User: The target is a DUF2203 domain-containing protein from unclassified Acidobacteriota.

Target sequence: MGSTQGFARLFTVEEANALIPGLRPVVEELLGTFREIRAEIEEAAGQAKLPLGSPELGKHLEERAVAPRLFDKVKRLIERIHSNGCLVNGPEAGLIDFPCLFNNEIVFLCWKYGEPGIGYWHRIPDGFAGRQPLLDLSSPEEGARVH

Starting antibody Fv, numbered sequentially along each chain (residues marked HC or LC are the antibody's, the rest the target's): VH: EVQLVESGGGLVQPGGSLRLSCAASGFTPFKPNMNWVRQAPGKGLEWVGEIINEFARYTTHYAESVKGRFTISRDDSKNSLYLQMNSLKTEDTAVYYCARADSIAGDEDGAFPSLNPWGQGTTVTVSS VL: DIVMTQTPLSLSVTPGQPASISCKSSQSLLLSNGKSYLNWVLQKPGQSPQRLIYEASNRASGVPDRFSGSGSGTDFTLKISRVEAEDVGVYYCMQNYKLYTFGQGTKLEIK

Modelled complex:
């Protein structure tokens, strides 16, 4: 195979790990921005006595100067993450996936904000919930090391 | 409230093609993940596939029964979801529903979002 | 694929009486956050599906409190404390732990 299958980049574990220190503060800010958005939407809906999801609420949020800035900030933060070739597959959970070729199959190396580095992977349809420890991708078959 | 309305159903012969649409209305902070679910006559619900939002670059997933024959796409500027169905079989006869992911920006908590709301459905009949 | 198994597949209930529907998944739906990714969906005659319960026990907006969900991991139950005529329809459990799969459905009828 060898195809990227529409992904901008394929990563090794080492290449993905090298990005995490720079990604960590960006993801932290993204998560904080989502908390602000949730609070802003709930406040606006309560004050206006409008259902969440109504078109009228959208209009009211546009009139509250803070909300458009927060929406735009989320898009910019996600664009910064994407510029590295990785994916934001769980933006509110701080989940970042890195496309990786393993045994002629494209899989995702999986990182969640708060984890020290890449420790897991999953097949694309399996998602975060189906992720597995990385040992099978990078471990020597013998597994033994002499120090 | 958010409403979903499917259209494009009809009668088609085996081997034929059909394109379904789903129009969404109402406010969402970001355009959410979208799903197709079908129900054959007298049968239960079967998930068909999903398309994820722009943040995951519109990645798609399909049930094995339709993989390679069905394609999900979306146009966020029109708040529209599409299902292109090719090489149709009689077992594809069903009511097709679109369903929205119940989340602000896609996947939450690291699992798949619940589905709410659902559309009213459009009927596809594949028959000679 | 995660297989969802409902019992019973058909239920006939006298109005005012309780009803209980069981759903079992082929693997745990419990994520490390403590949540179980199990939904209950009702399809009334001639209508589209509607969500009743999400995350095993949370009632969706507008759902009467006579509906309750319980369970965790692999075994889940939907209870209706007092069945009313408007409760007639087919009840599906649905997992959203890994993609989406549905149980076979339980048809609830009034005696």
């Amino acid at each position: 195979m060898g195809s990227t299958q529409g992904f901008a980049r394929l990563f090794t574990v080492e290449e993905a790990n090298a990005l995490i220190p720079g990604l960590r503060p960006v993801v932290e800010e993204l998560l904080g921005t989502f908390r602000e958005i949730r609070a802003e939407i709930e406040e606006a809906a309560g004050q206006a006595k409008l259902p969440l999801g109504s078109p009228e609420l959208g209009k009211h949020l546009e009139e509250r100067a803070v909300a458009p800035r927060l929406f735009d900030k989320v898009k910019r933060l996600i664009e910064r993450i994407h510029s590295n070739g990785c994916l934001v597959n769980g933006p509110e959970a701080g989940l970042i996936d890195f496309p990786c070729l393993f045994n002629n199959e494209i899989v995702f190396l999986c990182w969640k904000y708060g984890e020290p580095g890449i420790g897991y992977w999953h097949r694309i349809p399996d998602g975060f919930a189906g992720r597995q420890p990385l040992l099978d991708l990078s471990s020597p078959e013998e597994g033994a090391r002499v120090h | 409230e958010v409403q979903l309305v499917e259209s494009g159903g009809g009668l088609v012969q085996p081997g034929g093609s059909l394109r379904l649409s789903c129009a969404a209305s109402g406010f969402t902070p970001f355009k959410p993940n979208m799903n197709w679910v079908r129900q054959a006559p007298g049968k239960g619900l079967e998930w068909v596939g999903e398309i994820i939002n722009e943040f995951a670059r519109y990645t798609t997933h399909y049930a094995e029964s339709v993989k390679g024959r069905f394609t999900i796409s979306r146009d966020d500027s029109k708040n529209s979801l599409y299902l292109q169905m090719n090489s149709l079989k009689t077992e594809d006869t069903a009511v097709y529903y679109c369903a929205r992911a119940d989340s602000i920006a896609g996947d939450e908590d690291g699992a798949f979002p619940s589905l709410n709301p659902w559309g009213q459905g459009t009927t596809v009949t594949v028959s000679s | 694929d995660i297989v969802m198994t409902q019992t019973p597949l058909s239920l006939s209930v006298t109005p005012g009486q309780p009803a209980s529907i069981s759903c079992k998944s082929s693997q745990s739906l419990l994520l490390s956050n403590g949540k179980s990714y199990l939904n209950w969906v009702l399809q009334k005659p001639g209508q589209s599906p509607q969500r009743l319960i999400y995350e095993a026990s949370n009632r969706a907006s507008g759902v009467p409190d006579r509906f309750s969900g319980s369970g965790s991991g692999t075994d889940f139950t939907l209870k209706i404390s007092r069945v009313e005529a408007e409760d007639v329809g087919v009840y599906y459990c649905m997992q959203n732990y890994k993609l989406y799969t549905f149980g076979q459905g339980t048809k609830l009828e009034i005696k």

The structures and binding effects are computed, not measured, and may be mistaken.

What happens with HC A105P and HC F112Y together?

Reply: Predicted binding is reduced. In the parent, HC A105 rests against F34 and E92 and hydrogen-bonds to E92 through its backbone, while HC F112 only grazes P125 and D126. Proline has no backbone NH and restricts the loop, which could cost that bond. The mutant has no reliable pose, however, and either change could be responsible.

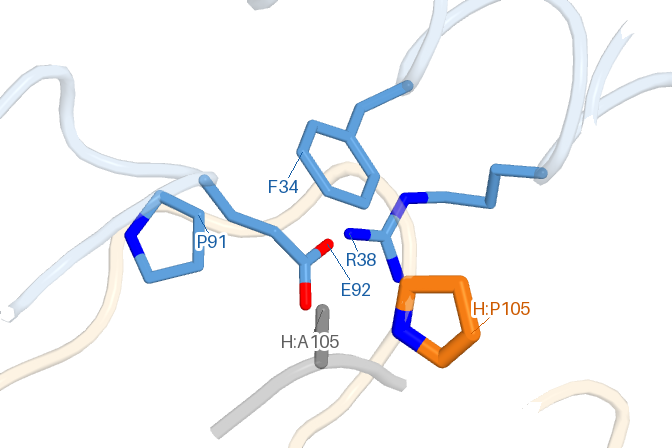
HC A105P laid onto the parent's pose near F34, R38, P91 and E92, with the old side chain gray, the new one orange and target residues blue. Only one of the repeated predictions is pictured each time, with dashes for its possible hydrogen bonds; the text goes by what most predictions agree on, which may be fewer bonds.

User: What about HC I104H?

Reply: It is a poorer predicted binder. HC I104, in CDR-H3, lies against R38. With the loop in this position, an imidazole may suit the arginine's hydrocarbon stem less well than isoleucine does, though the mutant cannot be placed with confidence.

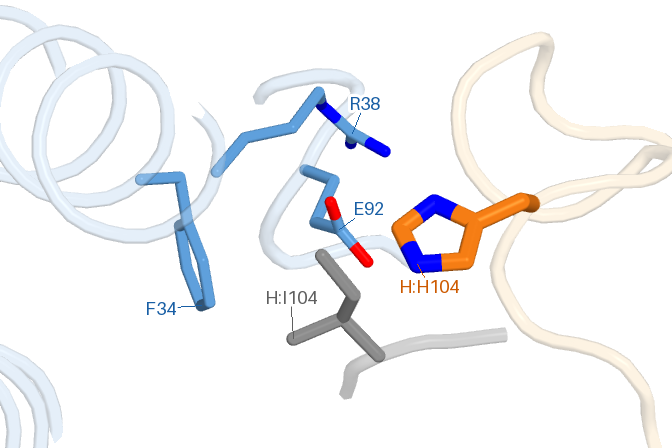
HC I104H laid onto the parent's pose beside F34, R38 and E92.

User: And HC F55A with HC I104F?

Reply: This pair is expected to hurt badly. HC F55, in CDR-H2, sits against I78, with its backbone hydrogen-bonded to H82. Alanine would give up most of that nonpolar contact, and a ring at HC 104 might fit poorly beside R38. No dependable pose emerges, and the two effects cannot be separated.

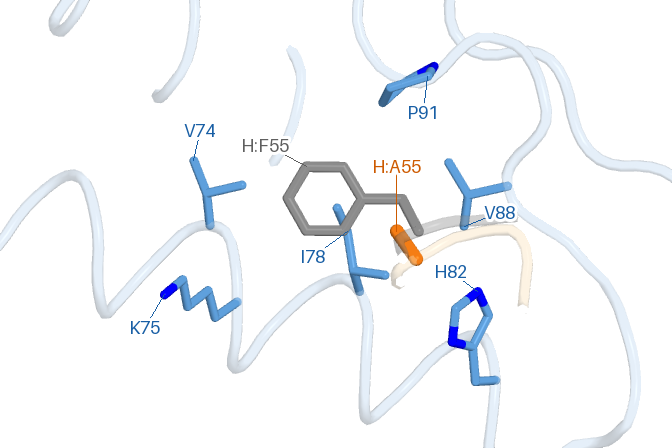
HC F55A laid onto the parent's pose among V74, K75, I78, H82, V88 and P91.

User: How do HC P29L, HC E54Y and LC Y97F fare?

Reply: The mutant greatly underperforms in silico. In the parent, HC P29 nestles against I41 and F71, HC E54 skims K75 and H82, and LC Y97 hydrogen-bonds to the backbone of A129. Phenylalanine lacks the hydroxyl for that bond, and losing proline may loosen CDR-H1. Both explanations are inferences, since the mutant's placement is uncertain.

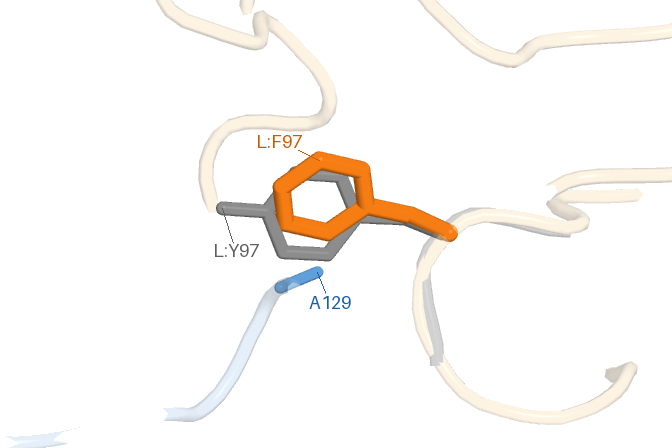
LC Y97F laid onto the parent's pose next to A129.

User: What does LC L99G do?

Reply: Predicted binding is greatly improved, and this mutant becomes the parent. At this CDR-L3 site, leucine and glycine alike only brush P125, so the local contact does not explain it. Elsewhere, HC F55 gains contact with F34 and V88, plus a backbone-to-backbone hydrogen bond with V88. HC E108 is no longer close to the like-charged E92, although HC A105 loses its bond to E92. Removing the leucine may let the loops settle differently on the target.

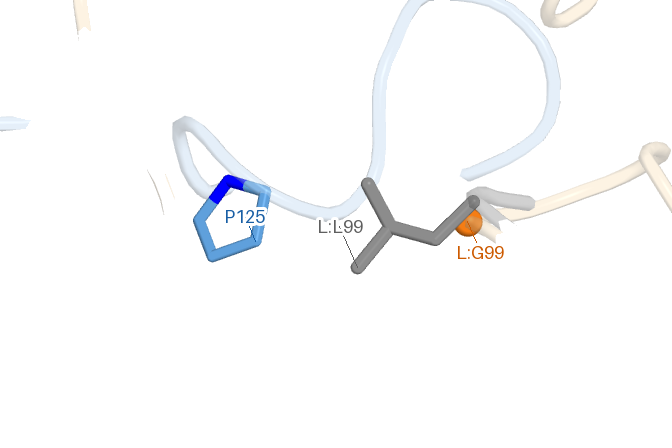
LC L99G beside P125.

User: What about HC G106S plus HC G110N?

Reply: It is far inferior by the score. Both CDR-H3 glycines touch the target only lightly, HC G106 at N89 and HC G110 at A93, L95, F128 and A129. The mutant has no trustworthy pose. Glycine permits tight turns and close approaches, so one or both sites may lack room for a side chain.

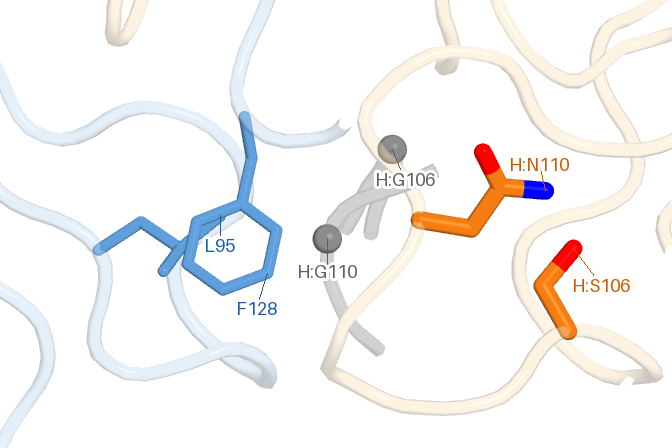
HC G110N and HC G106S, with L95 and F128.

User: And the combination of HC F27L, HC R57K and HC D107N?

Reply: This is a much poorer predicted binder. HC F27 lies on G58 and L61, HC R57 on H82 and L87, and HC D107 against the like-charged E92. Asparagine should ease that repulsion, but leucine and lysine may not reproduce the flat surfaces of a ring and a guanidinium group. With the pose unresolved, no single change can be blamed.

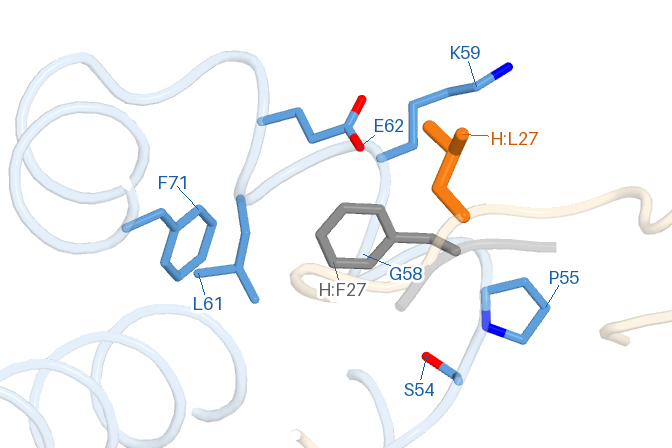
HC F27L near P55, G58, L61 and F71.

User: How does HC A105F do?

Reply: It underperforms in silico. HC A105 contacts F34 and P91, whereas the phenylalanine contacts F34 and E92. Meanwhile HC F55 loses its contacts with F34 and V88, including the backbone hydrogen bond. In this parent, the new ring may compete with HC F55 for space around F34.

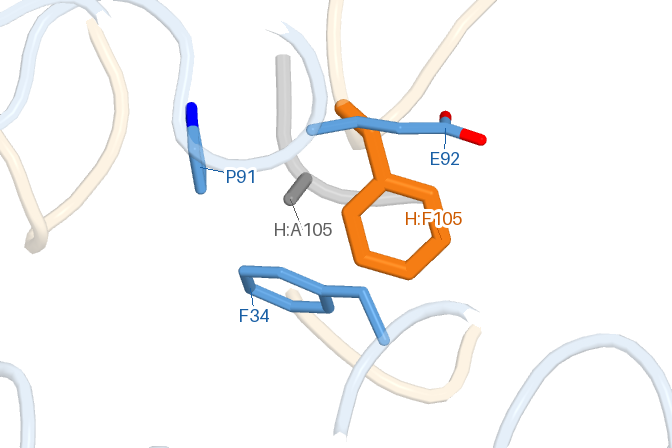
HC A105F with F34, P91 and E92.

User: What comes of HC F30R, HC R57H and HC I104A?

Reply: Predicted binding is sharply reduced. HC F30, in CDR-H1, occupies a hydrophobic pocket formed by the helical residues F34, I37, F71 and V74. HC R57 rests on H82 and L87, and HC I104 now only skims R38, I41 and E92. Burying a charged arginine in that pocket is a plausible cost, and histidine may be too short to replace HC R57. The mutant cannot be positioned reliably, so each change's share is unknown.

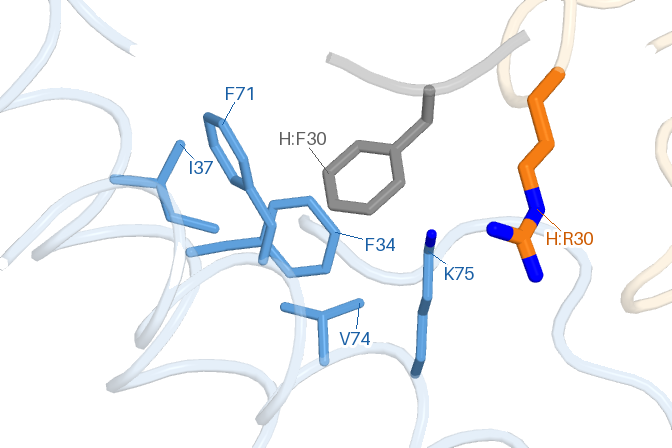
HC F30R laid onto the parent's pose among F34, I37, F71, V74 and K75.

User: What about HC I52M, HC A105F and HC F112P together?

Reply: This mutant outperforms the parent in silico and replaces it. HC F105 now lies against I37, R38, I41 and E92 instead of F34. HC P112 meets A129, where the phenylalanine met D126 and G127, and HC M52 grazes N89, where isoleucine had no steady contact. HC E108 also gains a salt bridge with R38.

Since HC A105F alone is unfavorable, one or both accompanying changes matter. Proline may reshape CDR-H3 so that the ring reaches along the helix without crowding HC F55, but no mutant isolates that effect.

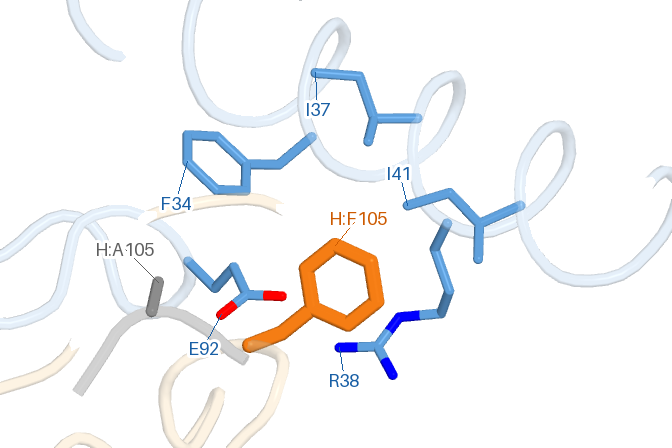
HC A105F, with the earlier binder laid onto the new pose, near F34, I37, R38, I41 and E92.

User: And HC I104E with LC L31Y?

Reply: The pair is expected to help, and both changes pass into the new parent. LC L31, in CDR-L1, contacts only A129, while tyrosine covers both F128 and A129. HC I104 has no lasting target contact by this stage, and the glutamate just brushes E92. HC H61 gains contact with I124 and LC K98 with G130, although the salt bridge from HC E108 to R38 is lost. An aromatic ring beside F128 is an appealing explanation, but the credit cannot be divided between the changes.

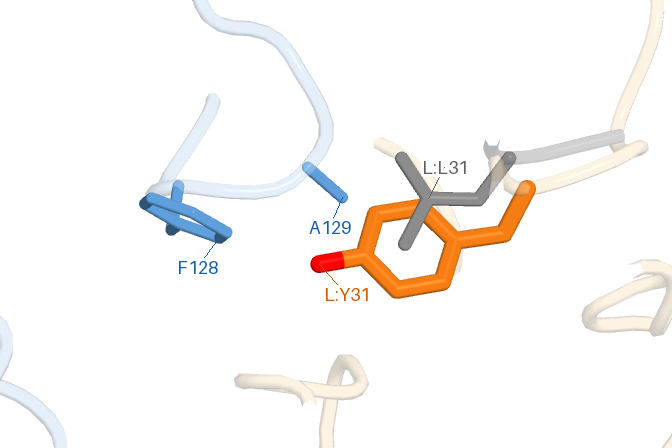
LC L31Y beside F128 and A129.

User: What does HC E54F do?

Reply: Predicted binding is essentially unchanged, so the parent stays. The CDR-H2 glutamate lightly touches K75 and H82, whereas phenylalanine settles against K75, I78 and H82. The added nonpolar contact may merely offset the loss of a negative charge near K75.

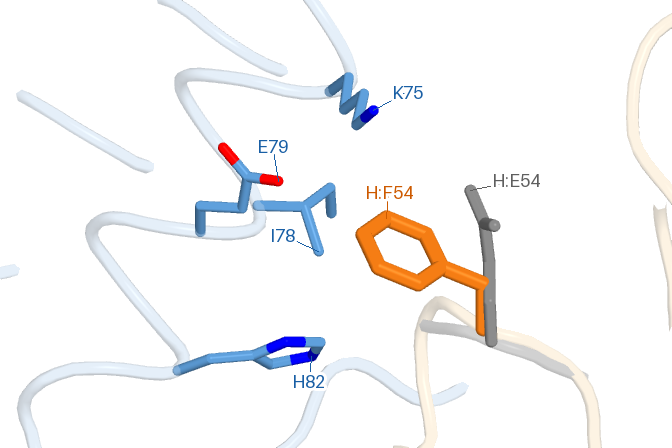
HC E54F with K75, I78, E79 and H82.

User: How about HC G26R, HC R57G and LC G99L?

Reply: The mutant is far inferior by the score. HC G26 grazes G53 and P55, HC R57 lies on H82 and L87, and LC G99 brushes P125. Glycine removes the whole HC 57 side chain, and LC G99L reverses a change that is strongly favorable on its own. Both probably contribute, and arginine at HC 26 may too, but there is no credible pose to check.

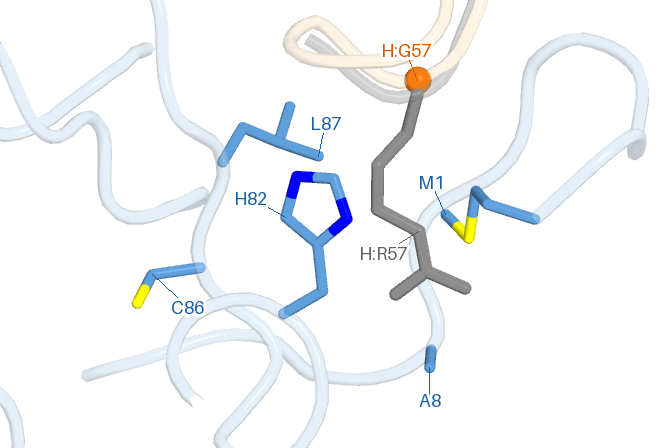
HC R57G near H82, C86 and L87.

User: And HC T59P with LC Y31I?

Reply: This is a much poorer predicted binder. HC T59, in CDR-H2, rests on I124 and LC Y31 on F128 and A129, and neither replacement keeps a steady target contact. HC F55 also comes away from F34 and V88, and HC H61 from I124. New hydrogen bonds from HC E1 to L52 and HC R57 to H82, plus a salt bridge from LC K98 to D126, do not compensate. Proline may distort CDR-H2, and the beta-branched isoleucine may not reach where leucine and tyrosine do.

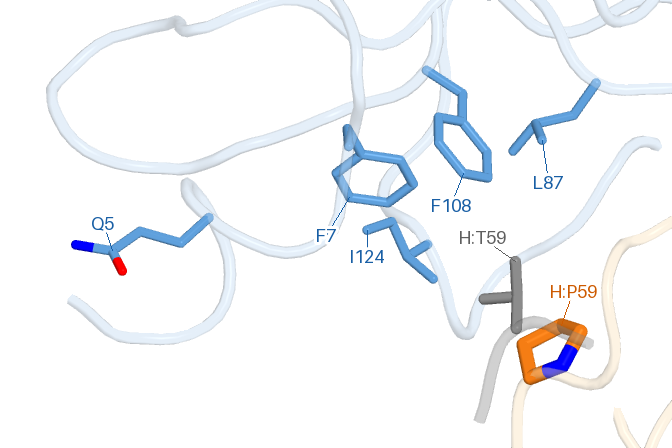
HC T59P with F7, L87, F108 and I124.

User: Which design ranks highest overall, and what does this target want from a binder?

Reply: The current parent ranks highest and is a far better predicted binder than the start, with a confidently modelled interface. It carries HC I52M, HC I104E, HC A105F, HC F112P, LC L31Y and LC L99G.

Its sequence: VH: EVQLVESGGGLVQPGGSLRLSCAASGFTPFKPNMNWVRQAPGKGLEWVGEIMNEFARYTTHYAESVKGRFTISRDDSKNSLYLQMNSLKTEDTAVYYCARADSEFGDEDGAPPSLNPWGQGTTVTVSS VL: DIVMTQTPLSLSVTPGQPASISCKSSQSLLYSNGKSYLNWVLQKPGQSPQRLIYEASNRASGVPDRFSGSGSGTDFTLKISRVEAEDVGVYYCMQNYKGYTFGQGTKLEIK

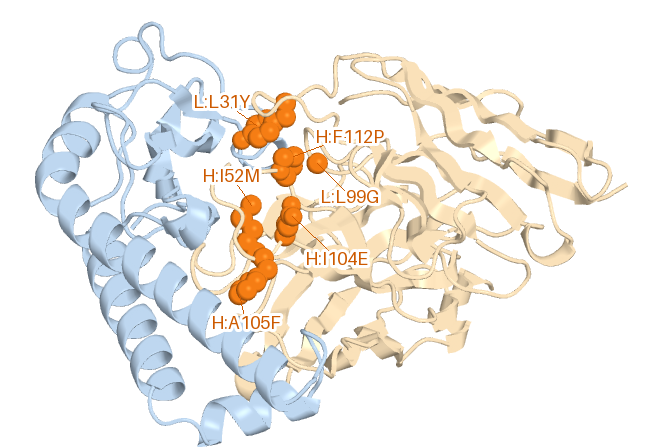
The whole final complex, with the target pale blue, the binder pale orange and the side chains that differ from the start as orange spheres.

The predictions favor nonpolar rings along the target's helices: HC F27 on G58 and L61, HC P29 on I41 and F71, and HC F30 in the pocket of F34, I37, F71 and V74. HC F55 spans F34, V74, I78, V88 and P91, with backbone hydrogen bonds to H82 and V88, and HC R57 covers H82 and L87. Phenylalanine at HC 105, lying on R38, I41 and E42, is favored alongside HC M52 and HC P112 but not alone.

Around I124 to G130, they favor HC T59 and HC H61 against I124, an aromatic LC 31 against F128 and A129, and tyrosine at LC 97 to bond with the A129 backbone. Glycine at LC 99 has the clearest individual support, despite making little contact itself.

They disfavor charge at HC 30, smaller side chains at HC 27, HC 55 or HC 57, proline at HC 59 or HC 105, and replacing the glycines at HC 106 and HC 110. Each of those warnings rests on mutants with several changes, so it is less certain than the preference for glycine over leucine at LC 99.